# Mutating a minibinder against a Sphingomonas response regulator receiver protein

The target is a response regulator receiver protein from Sphingomonas.

Target sequence: MMDSPHPSAVVLVVDDETLIRMYAVDVLEDVGFTVIEADGGEDALCTLDQHPEITVLFTDIHMPGPFDGLVLARKVHERRPDIQLIIASGRGRPNRSELPGDGVFFTKPYDGMAVARLIEATERLSCKTSTP

Starting binder sequence: SALEAYFRAAPLSEEERREITRIFDELRRILREGGEEGLIRNYDRLRRMKARLPAPASLAYEYLRAILRRLRRRMQ

Folding the sequences together gives this model.
């Protein structure tokens, strides 16, 4: 069952700030998720292509480079609409119309365990909805 | 920028804010100069800096604890 020590989610964590990324990775790995890191939007897309097993995107909005985390989330949703989207921001909330699909927003500073619980809850829901 | 949002939102005394700022500015400096390997070289100093933070109720403490735990695993 989903309460086992081996959660099935594979989480791509995207944040250009190394210290915050280290925190996210540590908390999520401690719960038992497999975590893959990226330090920006282009790195994240490249990583997504190399890792079809990714089931969750957890990205910061504000990142330097050609596109931010909202743009990243939209690109990921276009390619893989099955990927759970979790978006973190330290300033303001995006309009709901700007969030792709059923994307979920966290205000920084976030509790890493709250993020982990959301991922676990979505896994249970996905399992149940596959049985009409 | 996540840390800046934390300082803005958190109910911290001026002394606490200064100490947390100093610690994370030093972490950033070490990371910029030597990357994660630089953090590893400074592990014992960072542990001592964490010891000056308020007890585990503070999110800054949780962030630093997670970073140190990652570094320790890399050092093995």
């Amino acid at each position: 069952m989903m309460d086992s020590p081996h959660p099935s989610a594979v989480v791509l964590v995207v944040d250009d700030e190394t210290l915050i990324r280290m925190y996210a990775v540590d908390v999520l790995e401690d719960v038992g998720f497999t975590v893959i890191e990226a330090d920006g939007g282009e790195d994240a897309l490249c990583t997504l292509d190399q890792h079809p097993e990714i089931t969750v995107l957890f990205t910061d909005i504000h990142m330097p480079g050609p596109f931010d985390g909202l743009v990243l989330a939209r690109k990921v949703h276009e390619r893989r609409p099955d990927i759970q989207l979790i978006i973190a921001s330290g300033r303001g909330r995006p309009n709901r119309s700007e969030l792709p699909g059923d994307g979920v927003f966290f205000t920084k500073p976030y509790d890493g365990m709250a993020v982990a619980r959301l991922i676990e809850a979505t896994e249970r829901l996905s399992c149940k909805t596959s049985t009409p | 920028s996540a840390l800046e949002a934390y300082f803005r939102a958190a109910p911290l005394s001026e002394e606490e804010r200064r100490e947390i700022t100093r610690i994370f500015d030093e972490l950033r400096r070490i990371l910029r100069e030597g990357g994660e390997e630089g953090l590893i070289r400074n592990y014992d100093r960072l542990r001592r800096m964490k010891a000056r933070l308020p007890a585990p109720a503070s999110l800054a403490y949780e962030y630093l604890r997670a970073i140190l735990r990652r570094l320790r695993r890399r050092m093995q």

All structures and changes in binding described here are computed predictions, not measurements.

## 1. What do L59V and R70K do together?

The pair is predicted to be strongly deleterious and is dropped. In the binder's fourth helix, L59 lies against target P109, while R70 touches target M22 and forms a salt bridge with E37. The variant cannot be placed reliably on the target. Shorter side chains may miss these partners, but either mutation could be responsible.

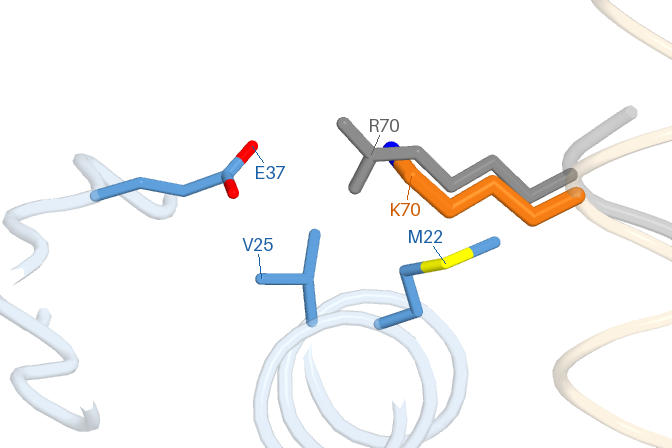
R70K near target M22, V25 and E37, with the old side chain gray, the new one orange and target residues blue. Each close-up shows one of several predicted models, with close polar atoms joined by dashes; the discussion ignores those that don't recur across predictions.

## 2. How does the binder respond to A2L and Y63M?

They are predicted to be neutral and are not kept. In the first helix, position 2 trades target K108 for I20, which binder L3 stops touching. M63 retains the tyrosine's contacts with target I20 and Y23 and adds L19, suggesting that a long, flexible hydrophobic side chain can replace the ring.

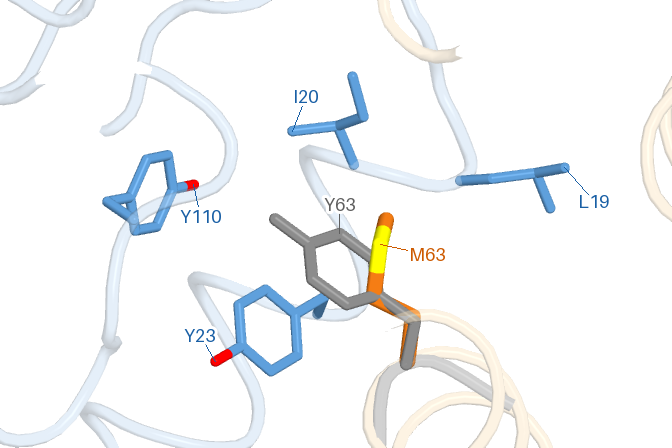
Y63M with target L19, I20, Y23 and Y110.

## 3. What happens with L31T?

This variant is predicted to bind more weakly and is discarded. In the second helix, L31 covers target T18 and L19, but threonine reaches only T18. Binder L71 gains contact with target M22, apparently too little to make up for a smaller, more polar neighbor beside L19.

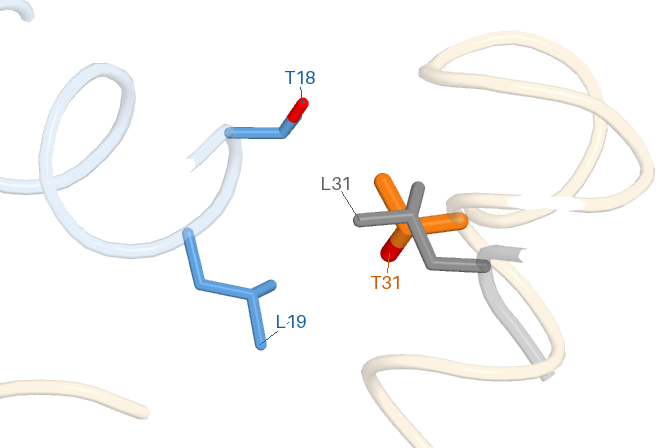
L31T with target T18 and L19.

## 4. What comes of L12F with L27V?

The predicted effect is neutral, so the starting design stays. Loop position 12 has no lasting target contact with either side chain. In the second helix, valine meets target L19 as leucine does, so a smaller hydrophobic residue seems sufficient.

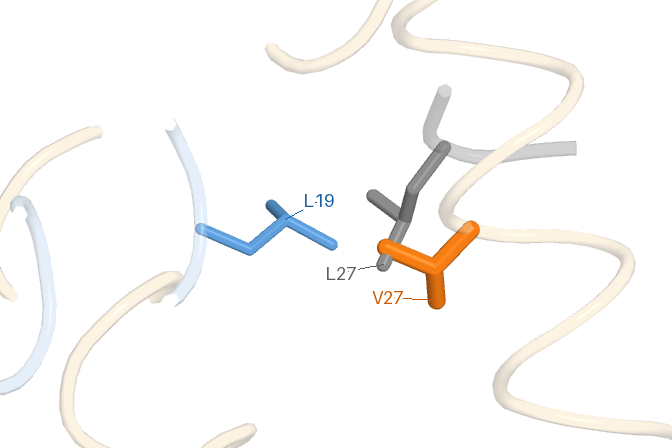
L27V with target L19.

## 5. Do L3F and E62A change binding?

Binding is predicted to stay about the same, and neither is kept. Position 3 moves from target I20 to E17, and A62 in the fourth helix rests against target Y23, which the glutamate only grazes. Binder R65 gains a salt bridge to target D26 as R73 loses its own, and binder L59 leaves target P109. These exchanges may cancel out.

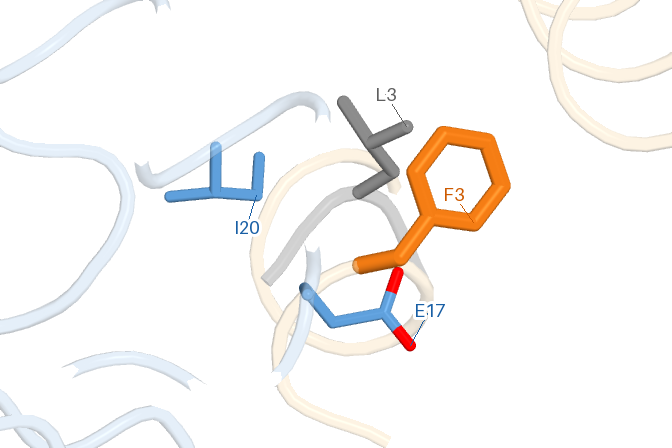
L3F with target E17 and I20.

## 6. What is the effect of I23L and N42E?

The pair is predicted to boost binding, giving a new best design so far. Neither position, in the second and third helices respectively, contacts the target consistently before or after. Binder F24 gains target L19, while binder L59 loses target P109. The contacts do not clearly explain the gain.

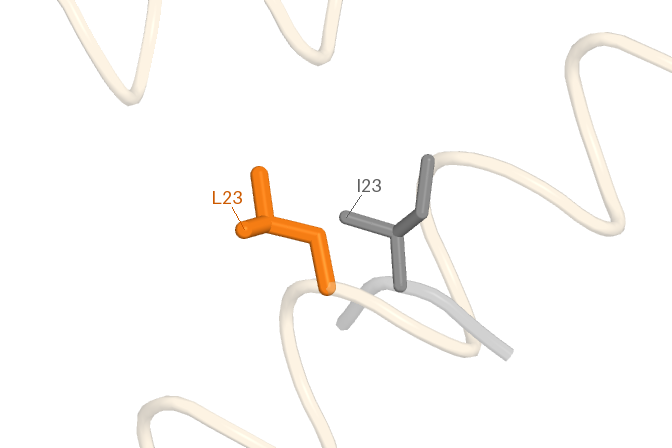
I23L, with no target residue close enough to be drawn.

## 7. How do L27K and R70S fare?

They are predicted to diminish binding sharply and are rejected. No dependable complex emerges. Lysine puts a charge where leucine meets hydrophobic target L19, and serine is too short to copy R70's contacts with target M22 and E37. Either could be costly.

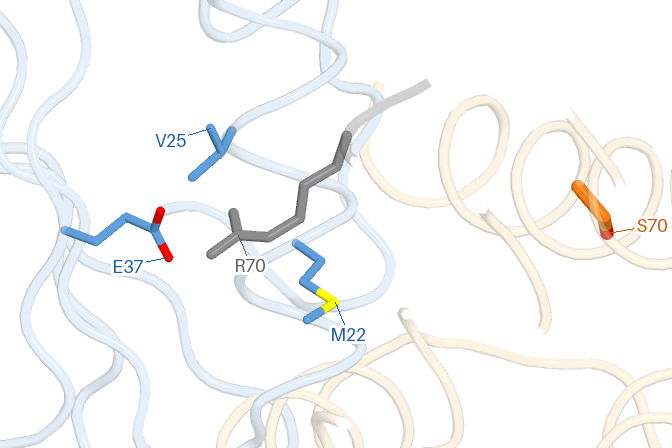
R70S, laid onto the earlier design's pose, with target M22, V25 and E37.

## 8. What follows from R28P with E62V?

Far weaker binding is predicted, with no trustworthy placement, so both are dropped. Proline removes R28's salt bridge to target E17 and may disrupt the second helix. E62 has no persistent target contact to lose, though valine also suits helices poorly. Their effects cannot be separated.

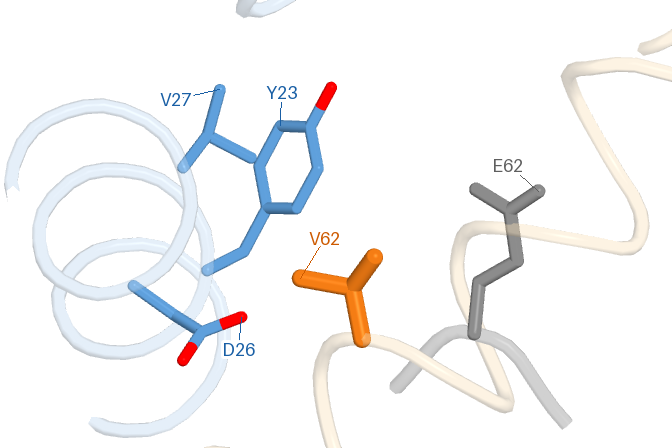
E62V with target Y23, D26 and V27.

## 9. What does Y63V do?

It is predicted to be deleterious and is not kept. The tyrosine lies against target Y23, which valine only brushes, and binder Y6 loses target P109. Since methionine is tolerated alongside A2L, position 63 probably needs reach more than an aromatic ring.

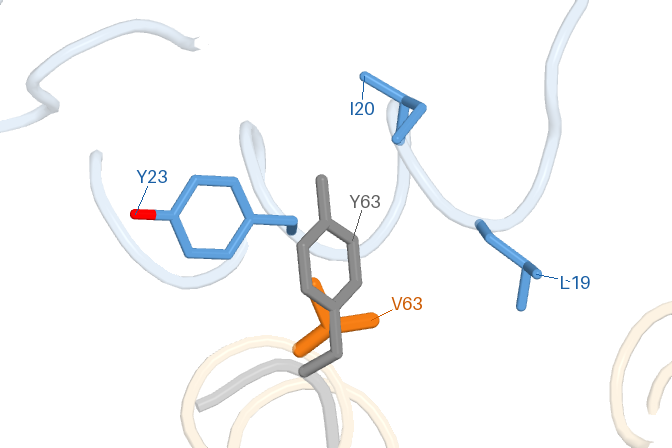
Y63V with target L19, I20 and Y23.

## 10. What about A10L and A66K?

A large drop in binding is predicted, and the pair is set aside. Loop residue A10 skims target P109, while A66 in the fourth helix sits against target Y23 and D26. The variant's position is uncertain. Lysine might seem suited to D26, but either larger side chain could crowd the interface.

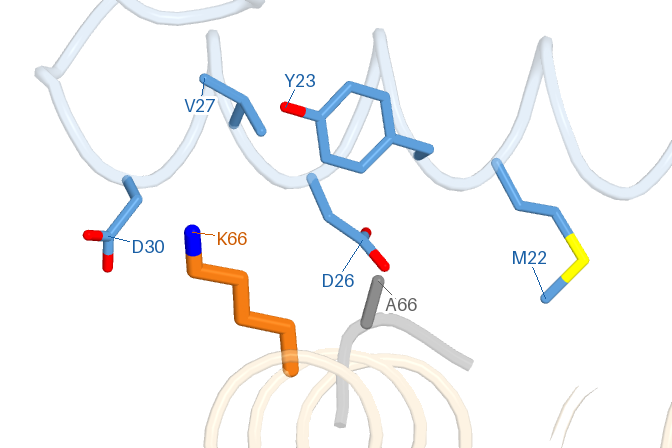
A66K with target M22, Y23, D26, V27 and D30.

## 11. How does E36A affect the complex?

E36A is predicted to be strongly deleterious and is discarded. The glutamate, in the loop between the second and third helices, touches target M22, and with alanine no reliable arrangement is found. That contact alone hardly explains so large an effect; E36 might also help shape the loop.

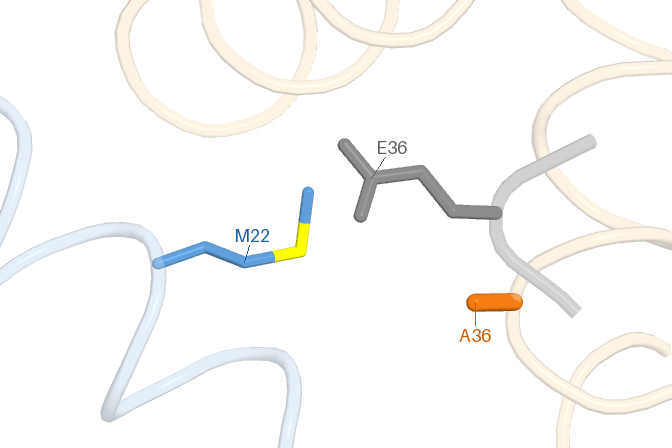
E36A with target M22.

## 12. What results from K50F and E62S?

The variant is predicted to bind more tightly and becomes the best design so far. Position 50, in the third helix, makes no regular target contact either way, and S62 newly grazes target Y23. Binder L59 and Y63 gain target P109, and Y63 hydrogen bonds to the backbone of target Y110.

These gains may outweigh the lost salt bridges from binder R28 and R73 to target E17 and E29, respectively. Binder E36 also leaves target M22, so that contact appears dispensable. Neither mutation can be credited alone.

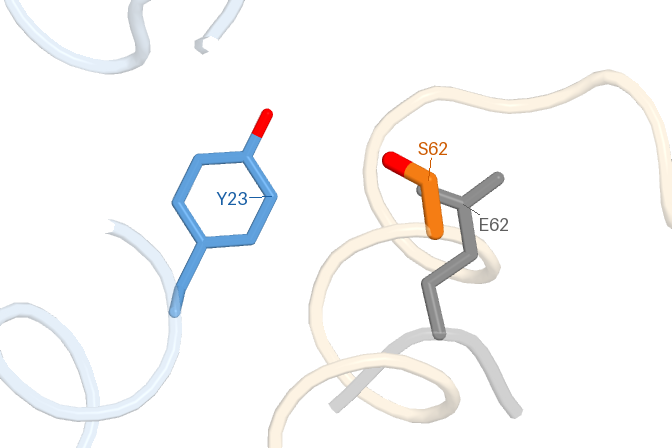
E62S with target Y23.

## 13. Where do Y6W and L39Y lead?

They are predicted to weaken binding greatly and are dropped. W6, in the first helix, keeps the tyrosine's contact with target P109. In the third helix, Y39 gives up the leucine's hold on target M22 and only skims L19, while binder R70 gains a salt bridge to target E29. Poor fit at 39 is plausible, but W6 may contribute.

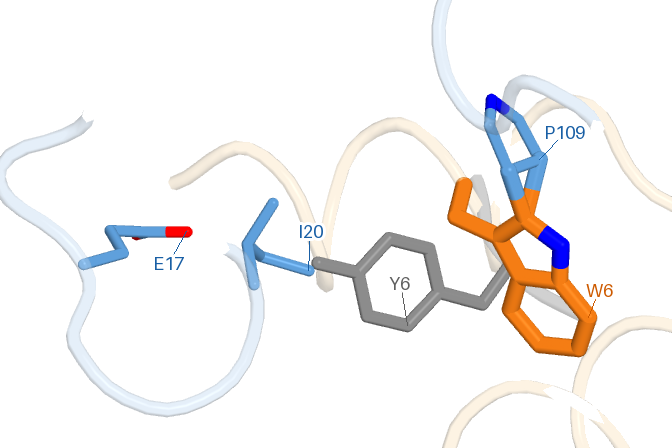
Y6W with target E17, I20 and P109.

## 14. What changes with Y43L?

This mutation is predicted to be beneficial and is carried forward. The third-helix tyrosine has no sustained target contact, whereas leucine nestles against target L19, and the binder shifts. Binder L39 now meets target T18, and binder E42, introduced earlier, touches target E17 and hydrogen bonds to T18's backbone.

Binder Y6, L27 and L31 lose target P109, L19 and T18, respectively. The smaller side chain probably lets the third helix settle closer and take over from the second.

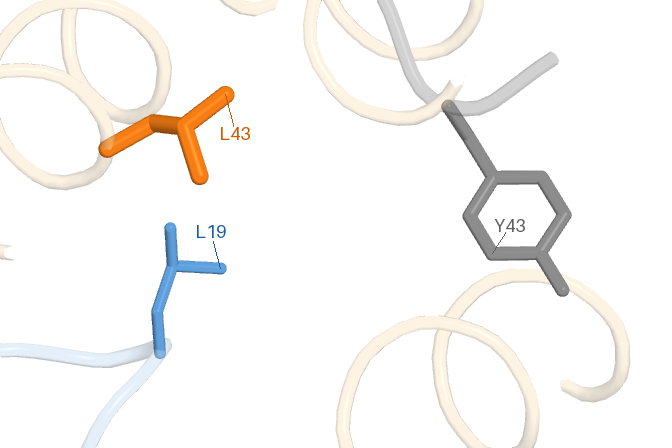
Y43L with target L19, the old binder laid onto the new pose.

## 15. How do I67Y and R69L play out?

The pair is predicted to diminish binding severely and is rejected, with no credible complex to inspect. In the fourth helix, I67 fits against target L19 and M22, where tyrosine may be too bulky. Leucine cannot replace R69's salt bridge to target D26. Either change could account for the loss.

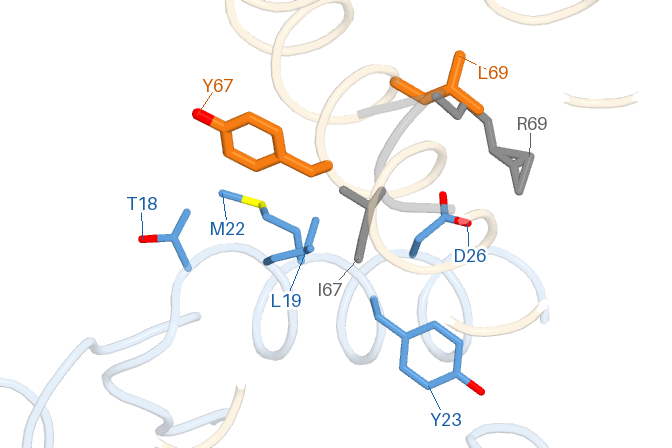
I67Y and R69L with target T18, L19, M22, Y23 and D26.

## 16. What do L27V and L53A bring?

Tighter binding is predicted, and both are kept. Position 27 is now off the interface with either side chain. In the loop after the third helix, L53 only brushes target K108, whereas alanine sits against P109, and binder M49 gains target I20. Less bulk at 53 may allow a closer approach, although this trial does not isolate it.

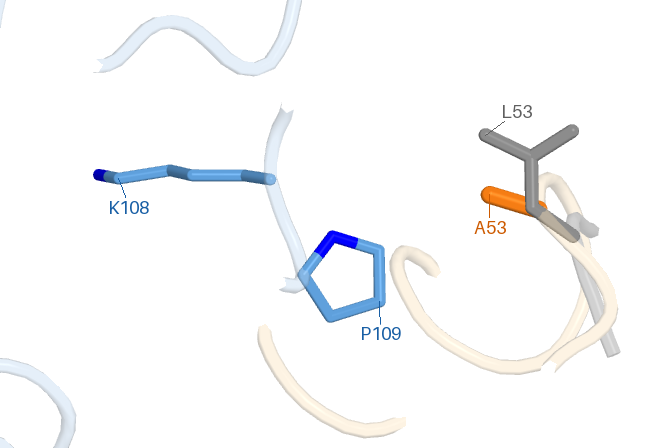
L53A with target K108 and P109.

## What does this target want from a binder?

The best design overall carries I23L, L27V, N42E, Y43L, K50F, L53A and E62S. It is predicted to bind far more tightly than the start, with a confidently modelled interface.

Final binder sequence: SALEAYFRAAPLSEEERREITRLFDEVRRILREGGEEGLIRELDRLRRMFARAPAPASLAYSYLRAILRRLRRRMQ

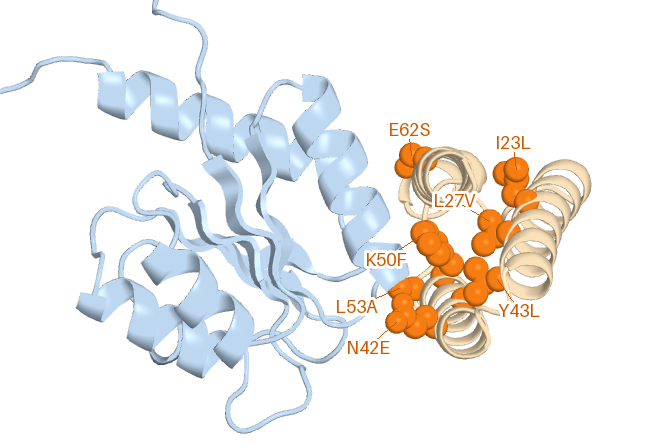
The final complex, with the target pale blue, the binder pale orange and side chains that differ from the start as orange spheres.

The predictions favor hydrophobic coverage of target L19, I20, M22 and Y23, mainly from the binder's third and fourth helices. Binder L43 and I67 cover L19, binder L46 and M49 cover I20, and binder L71 meets M22. Position 63 favors a long side chain beside target Y23, with tyrosine also bonding to the backbone of target Y110. Binder M49, F50, A53 and L59 gather around target P109.

Polar contacts border this surface. Binder E42 hydrogen bonds to target T18 and the backbone of T18 and L19, despite the like charge of nearby E17. Binder R45 pairs with target E17, R69 with D26, and R70 with D26 and E29.

The predictions disfavor tyrosine at binder position 43, valine at 63, alanine at 36 and, in the starting pose, threonine at 31. More tentatively, since these changes come only in pairs, they argue against extra bulk at 39, 66 or 67, proline in the second helix, and replacing R69 or R70.